# Tuning a nanobody against a Thioglobus nucleotidyltransferase domain protein

The target is a polymerase beta nucleotidyltransferase domain-containing protein from an uncultured Candidatus Thioglobus species, and the sequence here may be just one domain of it.

Target sequence: MRISPEMRQYFKSACQNVEDKAFLFGSRANDSKRGGDIDVFILSNKHYDSDTVRTIRAKFMQKFGWQKLDLINWTFDEKNTFKDLVMDEAIEL

Starting nanobody (VHH): QVQLVETGGGLVQAGGSLRLSCVASGGTSSIDVMGWFRQAPGKERDFVAGISTRGGSTYYQDSVKGRFTISRDNAKNTVYLQMNSLKPEDTAVYYCKADVLSGEYGGLIEEVWGRGTLVTVSS

The predicted pose of the binder on its target:
């Protein structure tokens, strides 16, 4: 897993509810790949509204600078082909 | 879909000022962040300044803080970079960039770049 402890803690604290879980996926989750985009998803019981997700992005950029951040929110139970694909490689933060 | 057009580059003496404009068109409601990067001859493209479309938060490279100001006109989908107290080391091609939210998954970023505008600061 190739993100700083500070970034890891940021995404954990960005979860809106205690049961929510944050995951890293993509090139940063795979130590054999070079750097690149930060790819995170958060699982929750209900979808966050778009204002919440955009706020998490804005605060991330204030703290860590402008970096390409893919940030997705899914519910625990939702069916999604892309979710299924990335879950095999994802690392819980 | 999103397109970016820069204007305002040119030649200026050290200590002078320039204002760059970047007009966004196309699916502009999906733009999350806009801003400026620059590339000096022989160097990599470096971050200069950015502004979030939500809340208007601004971000600056340390070397330009206090001299450059980024702002946004929401009605015109235009981002400005006011560059004051210019130095020869500010000479570069300045590129507008937008991070665009894309896809049905609601969180992937597509990077969009303008073609750039040349700023030359003479001593």
């Amino acid at each position: 897993m190739r993100i700083s402890p500070e970034m890891r803690q940021y995404f954990k604290s960005a979860c809106q509810n205690v049961e929510d879980k944050a995951f890293l996926f993509g090139s940063r989750a795979n130590d054999s790949k070079r750097g690149g985009d930060i790819d995170v998803f958060i699982l929750s019981n209900k979808h966050y509204d778009s204002d919440t997700v955009r706020t998490i992005r804005a605060k991330f950029m204030q703290k860590f600078g402008w970096q390409k951040l893919d940030l997705i929110n899914w519910t625990f139970d939702e069916k999604n082909t892309f979710k299924d694909l990335v879950m095999d490689e994802a690392i819980e933060l | 879909q999103v397109q970016l057009v820069e204007t305002g580059g040119g030649l200026v003496q050290a200590g002078g000022s320039l204002r760059l404009s970047c007009v966004a068109s196309g699916g502009t409601s999906s733009i999350d962040v806009m801003g400026w990067f620059r590339q000096a001859p022989g160097k990599e493209r470096d971050f200069v300044a950015g502004i979030s479309t939500r809340g208007g938060s601004t971000y600056y490279q340390d070397s330009v803080k206090g001299r450059f100001t980024i702002s946004r006109d929401n009605a015109k989908n235009t981002v400005y970079l006011q560059m004051n107290s210019l130095k020869p080391e500010d000479t570069a091609v300045y590129y507008c960039k937008a991070d665009v939210l894309s896809g049905e998954y609601g969180g992937l970023i597509e990077e969009v770049w303008g073609r750039g505008t040349l700023v030359t600061v003479s001593s």

The site on the target spans a helix carrying Arg54, Arg57, Met61 and Gln62, a loop around Trp66, and a strand from Leu69 to Trp74, with Asn80 and Phe82 nearby. Numbering is sequential along each chain and follows no antibody scheme.

All structures and outcomes here are computed predictions, not laboratory measurements. Each step makes substitutions in the nanobody and is compared with the parent, meaning the best design so far.

## Step 1: Met34

With arginine in place of Met34 in CDR1, the predicted effect is strongly negative. The methionine only grazes target Trp66, and the variant has no reliable pose from which to read new contacts. This position usually points into a nanobody's core, so a buried charge may disturb the fold. The starting design remains the parent.

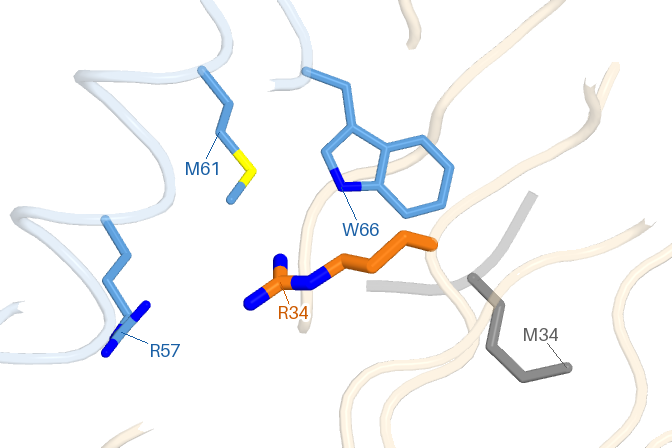
Arginine (new side chain, orange) in place of Met34 (old side chain, gray), laid onto the parent's pose, with target Arg57, Met61 and Trp66 in blue. These views use one predicted model apiece and draw its polar contacts as dashes; the text follows the consensus of the predictions, so the two can differ.

## Step 2: Leu101 and Gly107

Threonine in place of Leu101 and alanine in place of Gly107, both in CDR3, together score far below the parent and are dropped. Leu101 rests against target Arg54 and Arg57, while the Gly107 backbone hydrogen-bonds to target Arg57 and to the backbone of target Leu71. The variant cannot be placed with confidence. Threonine may cover the arginines less well, or alanine may crowd the backbone pairing, but this step cannot separate the two.

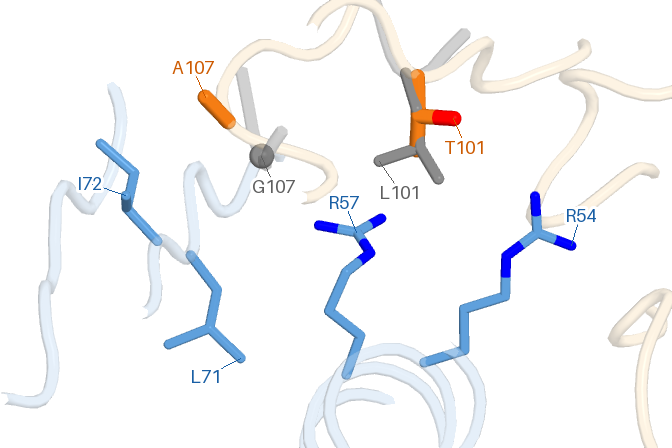
Threonine in place of Leu101 and alanine in place of Gly107, with target Arg54, Arg57, Leu71 and Ile72.

## Step 3: Asp32

Arginine in place of Asp32 in CDR1 is predicted to weaken binding greatly, so the parent stands. The aspartate makes only light contact with target Arg54 and Arg57, but its charge complements theirs. Reversing that charge probably brings repulsion, and no dependable complex emerges.

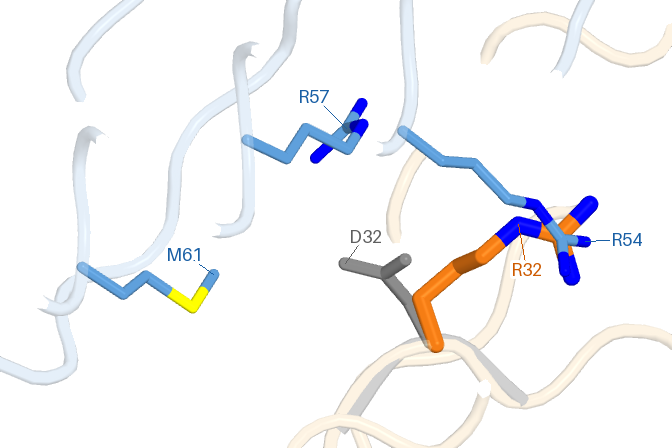
Arginine in place of Asp32, laid onto the parent's pose, with target Arg54, Arg57 and Met61.

## Step 4: Leu101 and Tyr105

Aspartate in place of Leu101, with proline in place of Tyr105, underperforms badly in silico and is discarded. In the parent, the leucine lies against target Arg54 and Arg57, and the tyrosine against target Asn80 and Phe82. The variant's pose is uncertain. Aspartate offers a matching charge but gives up nonpolar surface, and proline restricts the CDR3 backbone, so either could be responsible.

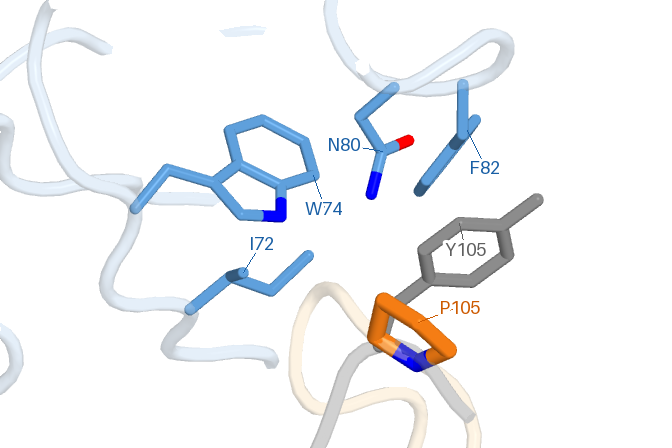
Proline in place of Tyr105, overlaid on the parent's pose, with target Ile72, Trp74, Asn80 and Phe82.

## Step 5: Ile109

Tyrosine in place of Ile109 in CDR3 is predicted to be very harmful and is not kept. The isoleucine nestles against target Arg57 and Lys68 while its backbone hydrogen-bonds to target Asp70. The variant finds no convincing pose, perhaps because the larger ring cannot fit without displacing that backbone.

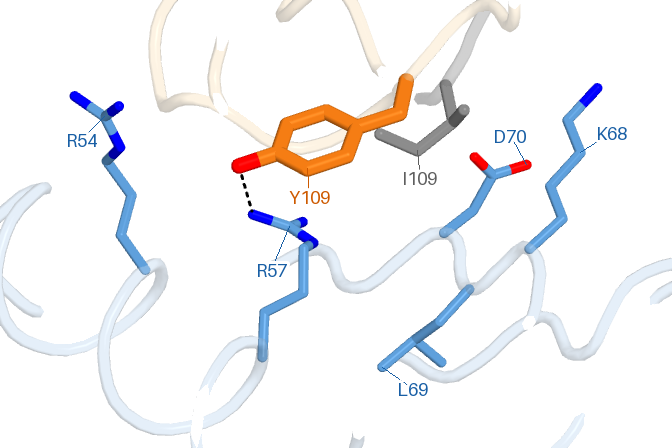
Tyrosine in place of Ile109, with target Arg54, Arg57, Lys68, Leu69 and Asp70.

## Step 6: Gly35

Lysine in place of Gly35 in CDR1 scores far below the parent, which is retained. The glycine just brushes target Trp66, whose ring is surrounded by binder Val33, Phe37, Phe47, Lys97 and Asp99. A long, charged side chain plausibly takes up room the tryptophan needs, though there is no trustworthy pose to confirm this.

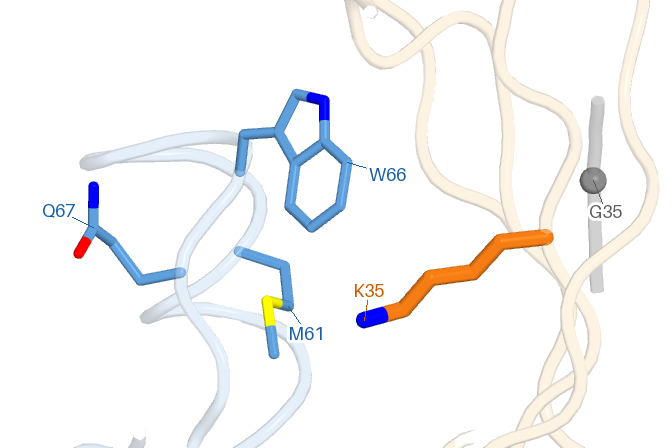
Lysine in place of Gly35, with target Met61, Trp66 and Gln67.

## Step 7: Ile109

For lysine in place of Ile109, the predicted effect is strongly negative, and isoleucine stays. The substitution puts a positive charge where a hydrocarbon lies against target Arg57 and Lys68, and the binding mode becomes unclear. Taken with the tyrosine result, this suggests that the spot suits a compact, nonpolar side chain.

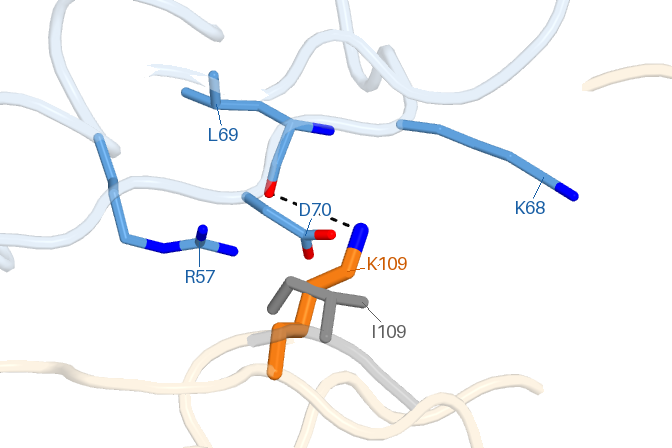
Lysine in place of Ile109, with target Arg57, Lys68, Leu69 and Asp70.

## Step 8: Gly107

Serine in place of Gly107 is predicted to weaken binding and is set aside. The glycine's backbone bonds to target Arg57 and Leu71 require a close approach, which even a small side chain may obstruct. Glycine also permits backbone angles that other residues resist. Without a reliable pose, both explanations remain open.

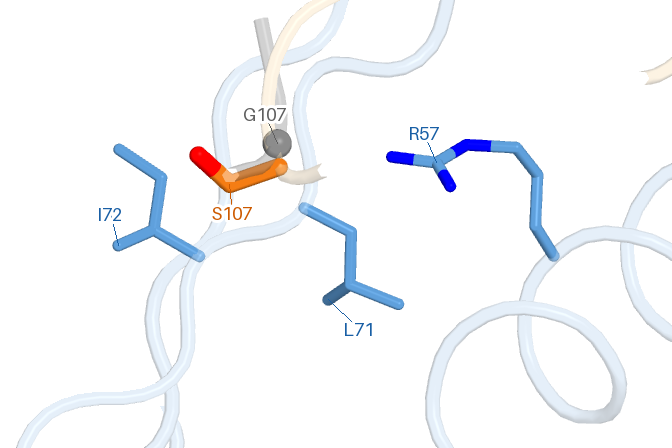
Serine in place of Gly107, with target Arg57, Leu71 and Ile72.

## Step 9: Asp32

Lysine in place of Asp32 underperforms the parent by a wide margin in silico and is dropped. As with arginine, no well-defined complex results. Two different positive residues now fare poorly beside target Arg54 and Arg57, which supports charge repulsion as the cause.

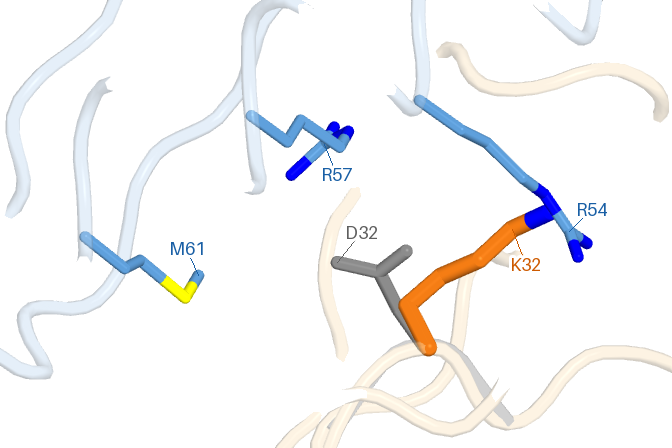
Lysine in place of Asp32, laid onto the parent's pose, with target Arg54, Arg57 and Met61.

## Step 10: Ser29 and Gly107

Glycine in place of Ser29, combined with glutamine in place of Gly107, scores below the parent, and neither is kept. Ser29 in CDR1 has only a glancing contact with target Arg54, whereas Gly107 pairs with the target strand at Leu71. The variant's contacts are uncertain. Step 8 makes the glutamine the likelier culprit, but a cost from loosening CDR1 cannot be excluded.

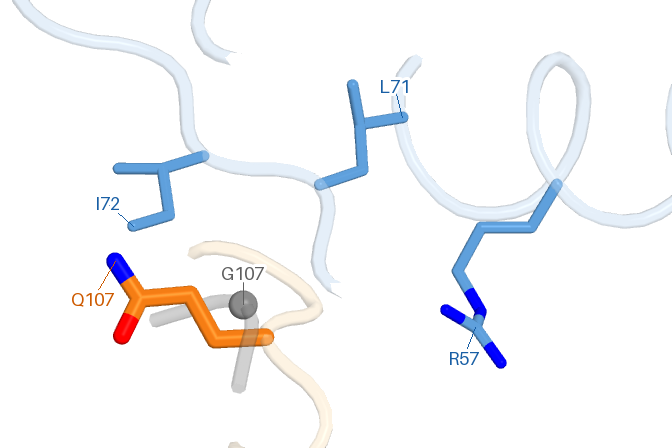
Glutamine in place of Gly107, with target Arg57, Leu71 and Ile72.

## Step 11: Val33

Glutamate in place of Val33 in CDR1 is predicted to be very harmful, leaving the parent unchanged. Valine gives target Trp66 a nonpolar surface to lean on, and the variant has no credible pose. Although the target has arginines nearby, burying a carboxylate against the tryptophan probably costs more than any attraction returns.

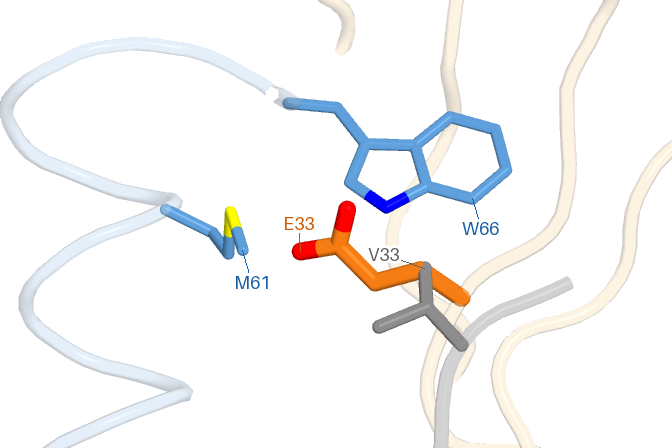
Glutamate in place of Val33, with target Met61 and Trp66.

## Step 12: Asp99

Glycine in place of Asp99 in CDR3 is predicted to weaken binding sharply, so the starting design is still the parent. The aspartate both presses against target Trp66 and hydrogen-bonds to it. Removing the side chain leaves the complex unresolved, possibly because the tryptophan loses a supporting wall and CDR3 becomes more flexible.

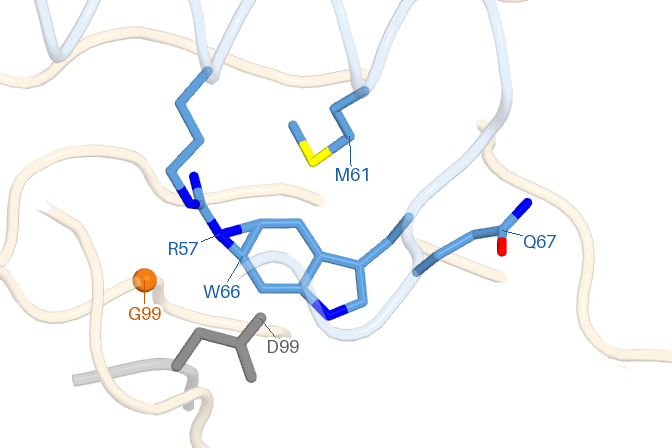
Glycine in place of Asp99, with target Arg57, Met61, Trp66 and Gln67.

## Step 13: Tyr59 and Tyr105

Phenylalanine in place of Tyr59, with glutamine in place of Tyr105, outperforms the parent in silico, and both substitutions are carried forward. In CDR2, Phe59 keeps the tyrosine's contacts with target Met61 and Gln62 and adds target Trp66. In CDR3, Gln105 trades packing against target Asn80 and Phe82 for hydrogen bonds to target His47 and Glu78. The gain could come from a more hydrophobic ring beside the tryptophan, from the new polar contacts, or from both.

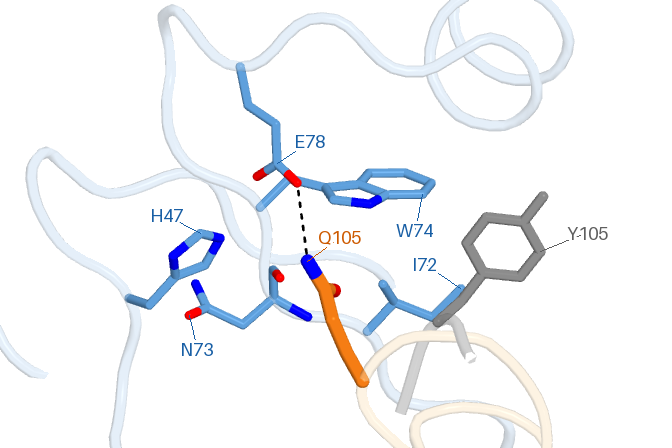
Glutamine in place of Tyr105, with the old binder laid onto the new pose, beside target His47, Ile72, Asn73, Trp74 and Glu78.

## Step 14: Glu111

Aspartate in place of Glu111 in CDR3 scores below the new parent and is not adopted. Glutamate lies along target Lys68, whereas aspartate, one methylene shorter, hardly reaches it. Since the charge is the same, length seems to be what matters.

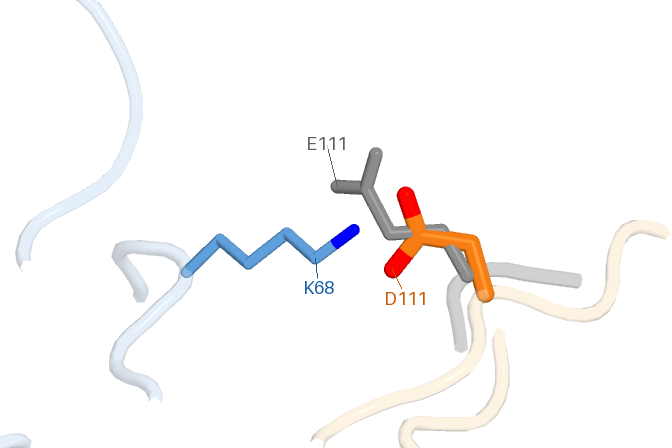
Aspartate in place of Glu111, with target Lys68.

## Step 15: Ser57

With arginine in place of Ser57 in CDR2, the predicted effect is positive, and this variant becomes the parent. The serine, hydrogen-bonded to target Gln62 in the starting design, only skims it by this stage. Arginine stretches across target Ala58, Lys59 and Gln62, and that added packing apparently outweighs sitting near the like charge of target Lys59.

Other contacts shift too. The binder's Thr58 backbone gains a hydrogen bond to target Gln62, its Asp99 a salt bridge with target Arg57, and its Leu108 a contact with target Phe82. Hydrogen bonds from binder Gln105 to target Glu78 and from the Gly107 backbone to target Arg57 are lost.

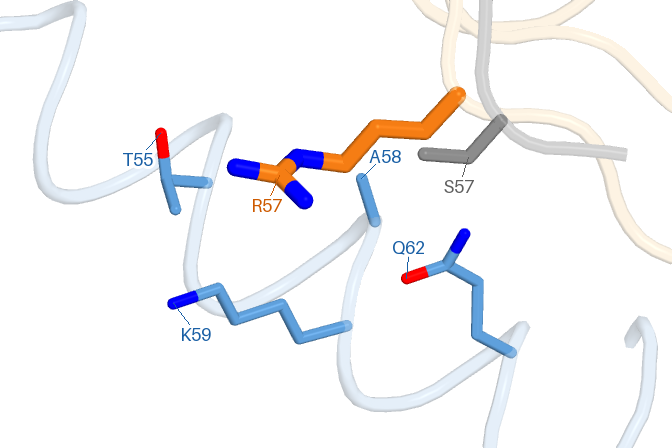
Arginine in place of Ser57, with target Thr55, Ala58, Lys59 and Gln62.

## Step 16: Asp99

Glutamine in place of Asp99 is predicted to strengthen binding and joins the parent. It gives up the aspartate's salt bridge with target Arg57 and hydrogen bond to target Trp66, but stays against the tryptophan and hydrogen-bonds to the backbone of target Gln67. Binder Glu111 now supplies a hydrogen bond to that tryptophan. Contact with target Gly65 passes from binder Phe47 to Phe59, and binder Leu108 leaves target Phe82.

Read alongside the glycine result, this suggests that position 99 needs a side chain against the tryptophan more than it needs a negative charge.

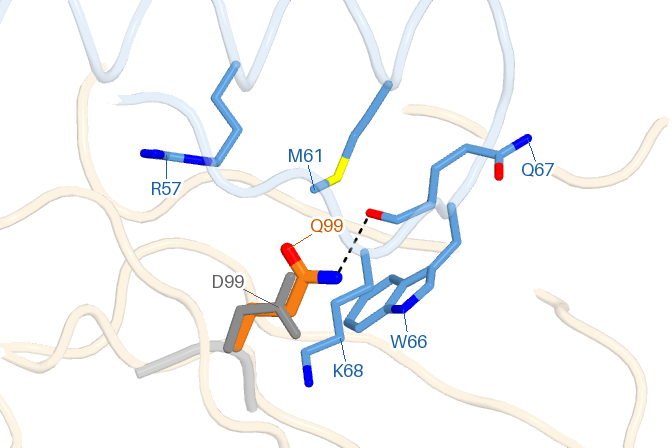
Glutamine in place of Asp99, with target Arg57, Met61, Trp66, Gln67 and Lys68.

## Step 17: Ser29 and Phe59

Aspartate in place of Ser29, with asparagine in place of Phe59, is predicted to be very harmful, and neither is retained. Ser29 scarcely meets target Arg54, while Phe59 covers target Met61, Gln62, Gly65 and Trp66. The variant has no reliable pose. Losing that broad aromatic contact is the more plausible cause, although the substitutions are not tested separately.

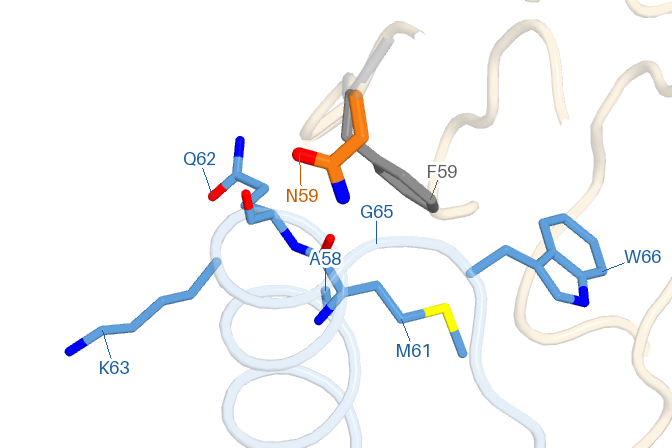
Asparagine in place of Phe59, laid onto the parent's pose, with target Ala58, Met61, Gln62, Lys63, Gly65 and Trp66.

## The best design

The design from step 16 is the best overall and scores far above the start. It carries arginine in place of Ser57, phenylalanine in place of Tyr59, and glutamine in place of both Asp99 and Tyr105.

Final sequence: QVQLVETGGGLVQAGGSLRLSCVASGGTSSIDVMGWFRQAPGKERDFVAGISTRGGRTFYQDSVKGRFTISRDNAKNTVYLQMNSLKPEDTAVYYCKAQVLSGEQGGLIEEVWGRGTLVTVSS

Its interface is predicted with confidence. In this model, binder Asp32 forms salt bridges with target Arg54 and Arg57, and the Gly107 backbone again bonds to target Arg57. Binder Gln105 rests on target Ile72, Trp74 and Phe82 and hydrogen-bonds to target Trp74 and Asn80. Those partners differ from the ones in step 13, so its exact contacts deserve caution.

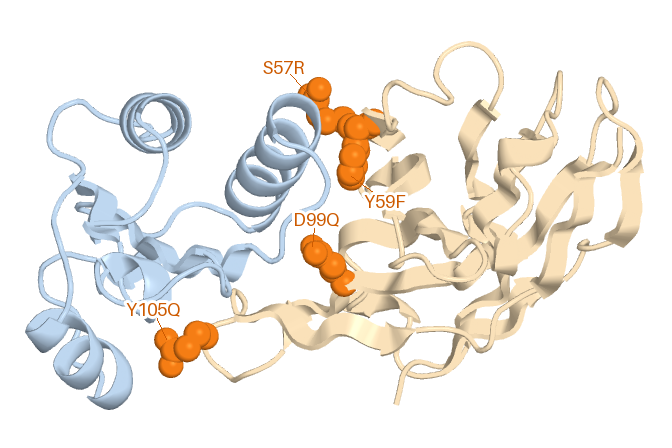
The whole final complex, with the target in pale blue, the binder in pale orange and the side chains that differ from the start as orange spheres.

## What this target wants from a binder

The predictions favor a snug, largely nonpolar pocket for target Trp66. Binder Val33, Phe37, Phe47 and Phe59 line it together with Lys97 and Gln99, and Gly35 appears to leave the necessary room. Glu111 has the reach to meet both that tryptophan and target Lys68.

Along the target strand, they favor glycine at binder position 107 for backbone pairing, followed by the aliphatic Leu108 and Ile109. Against the target helix, they favor an acid at binder position 32 facing the arginines and a long side chain at 57. Leucine at 101 and glutamine at 105 fit the best model, though these positions, like 59, are only tested in paired substitutions.

The changes to avoid, on these predictions, are a positive charge at binder position 32, charged residues at 33 to 35, a side chain at 107, and a bulky or basic residue at 109. Stripping the side chain from 99 or shortening 111 is also disfavored, as, probably, is giving up the aromatic ring at 59.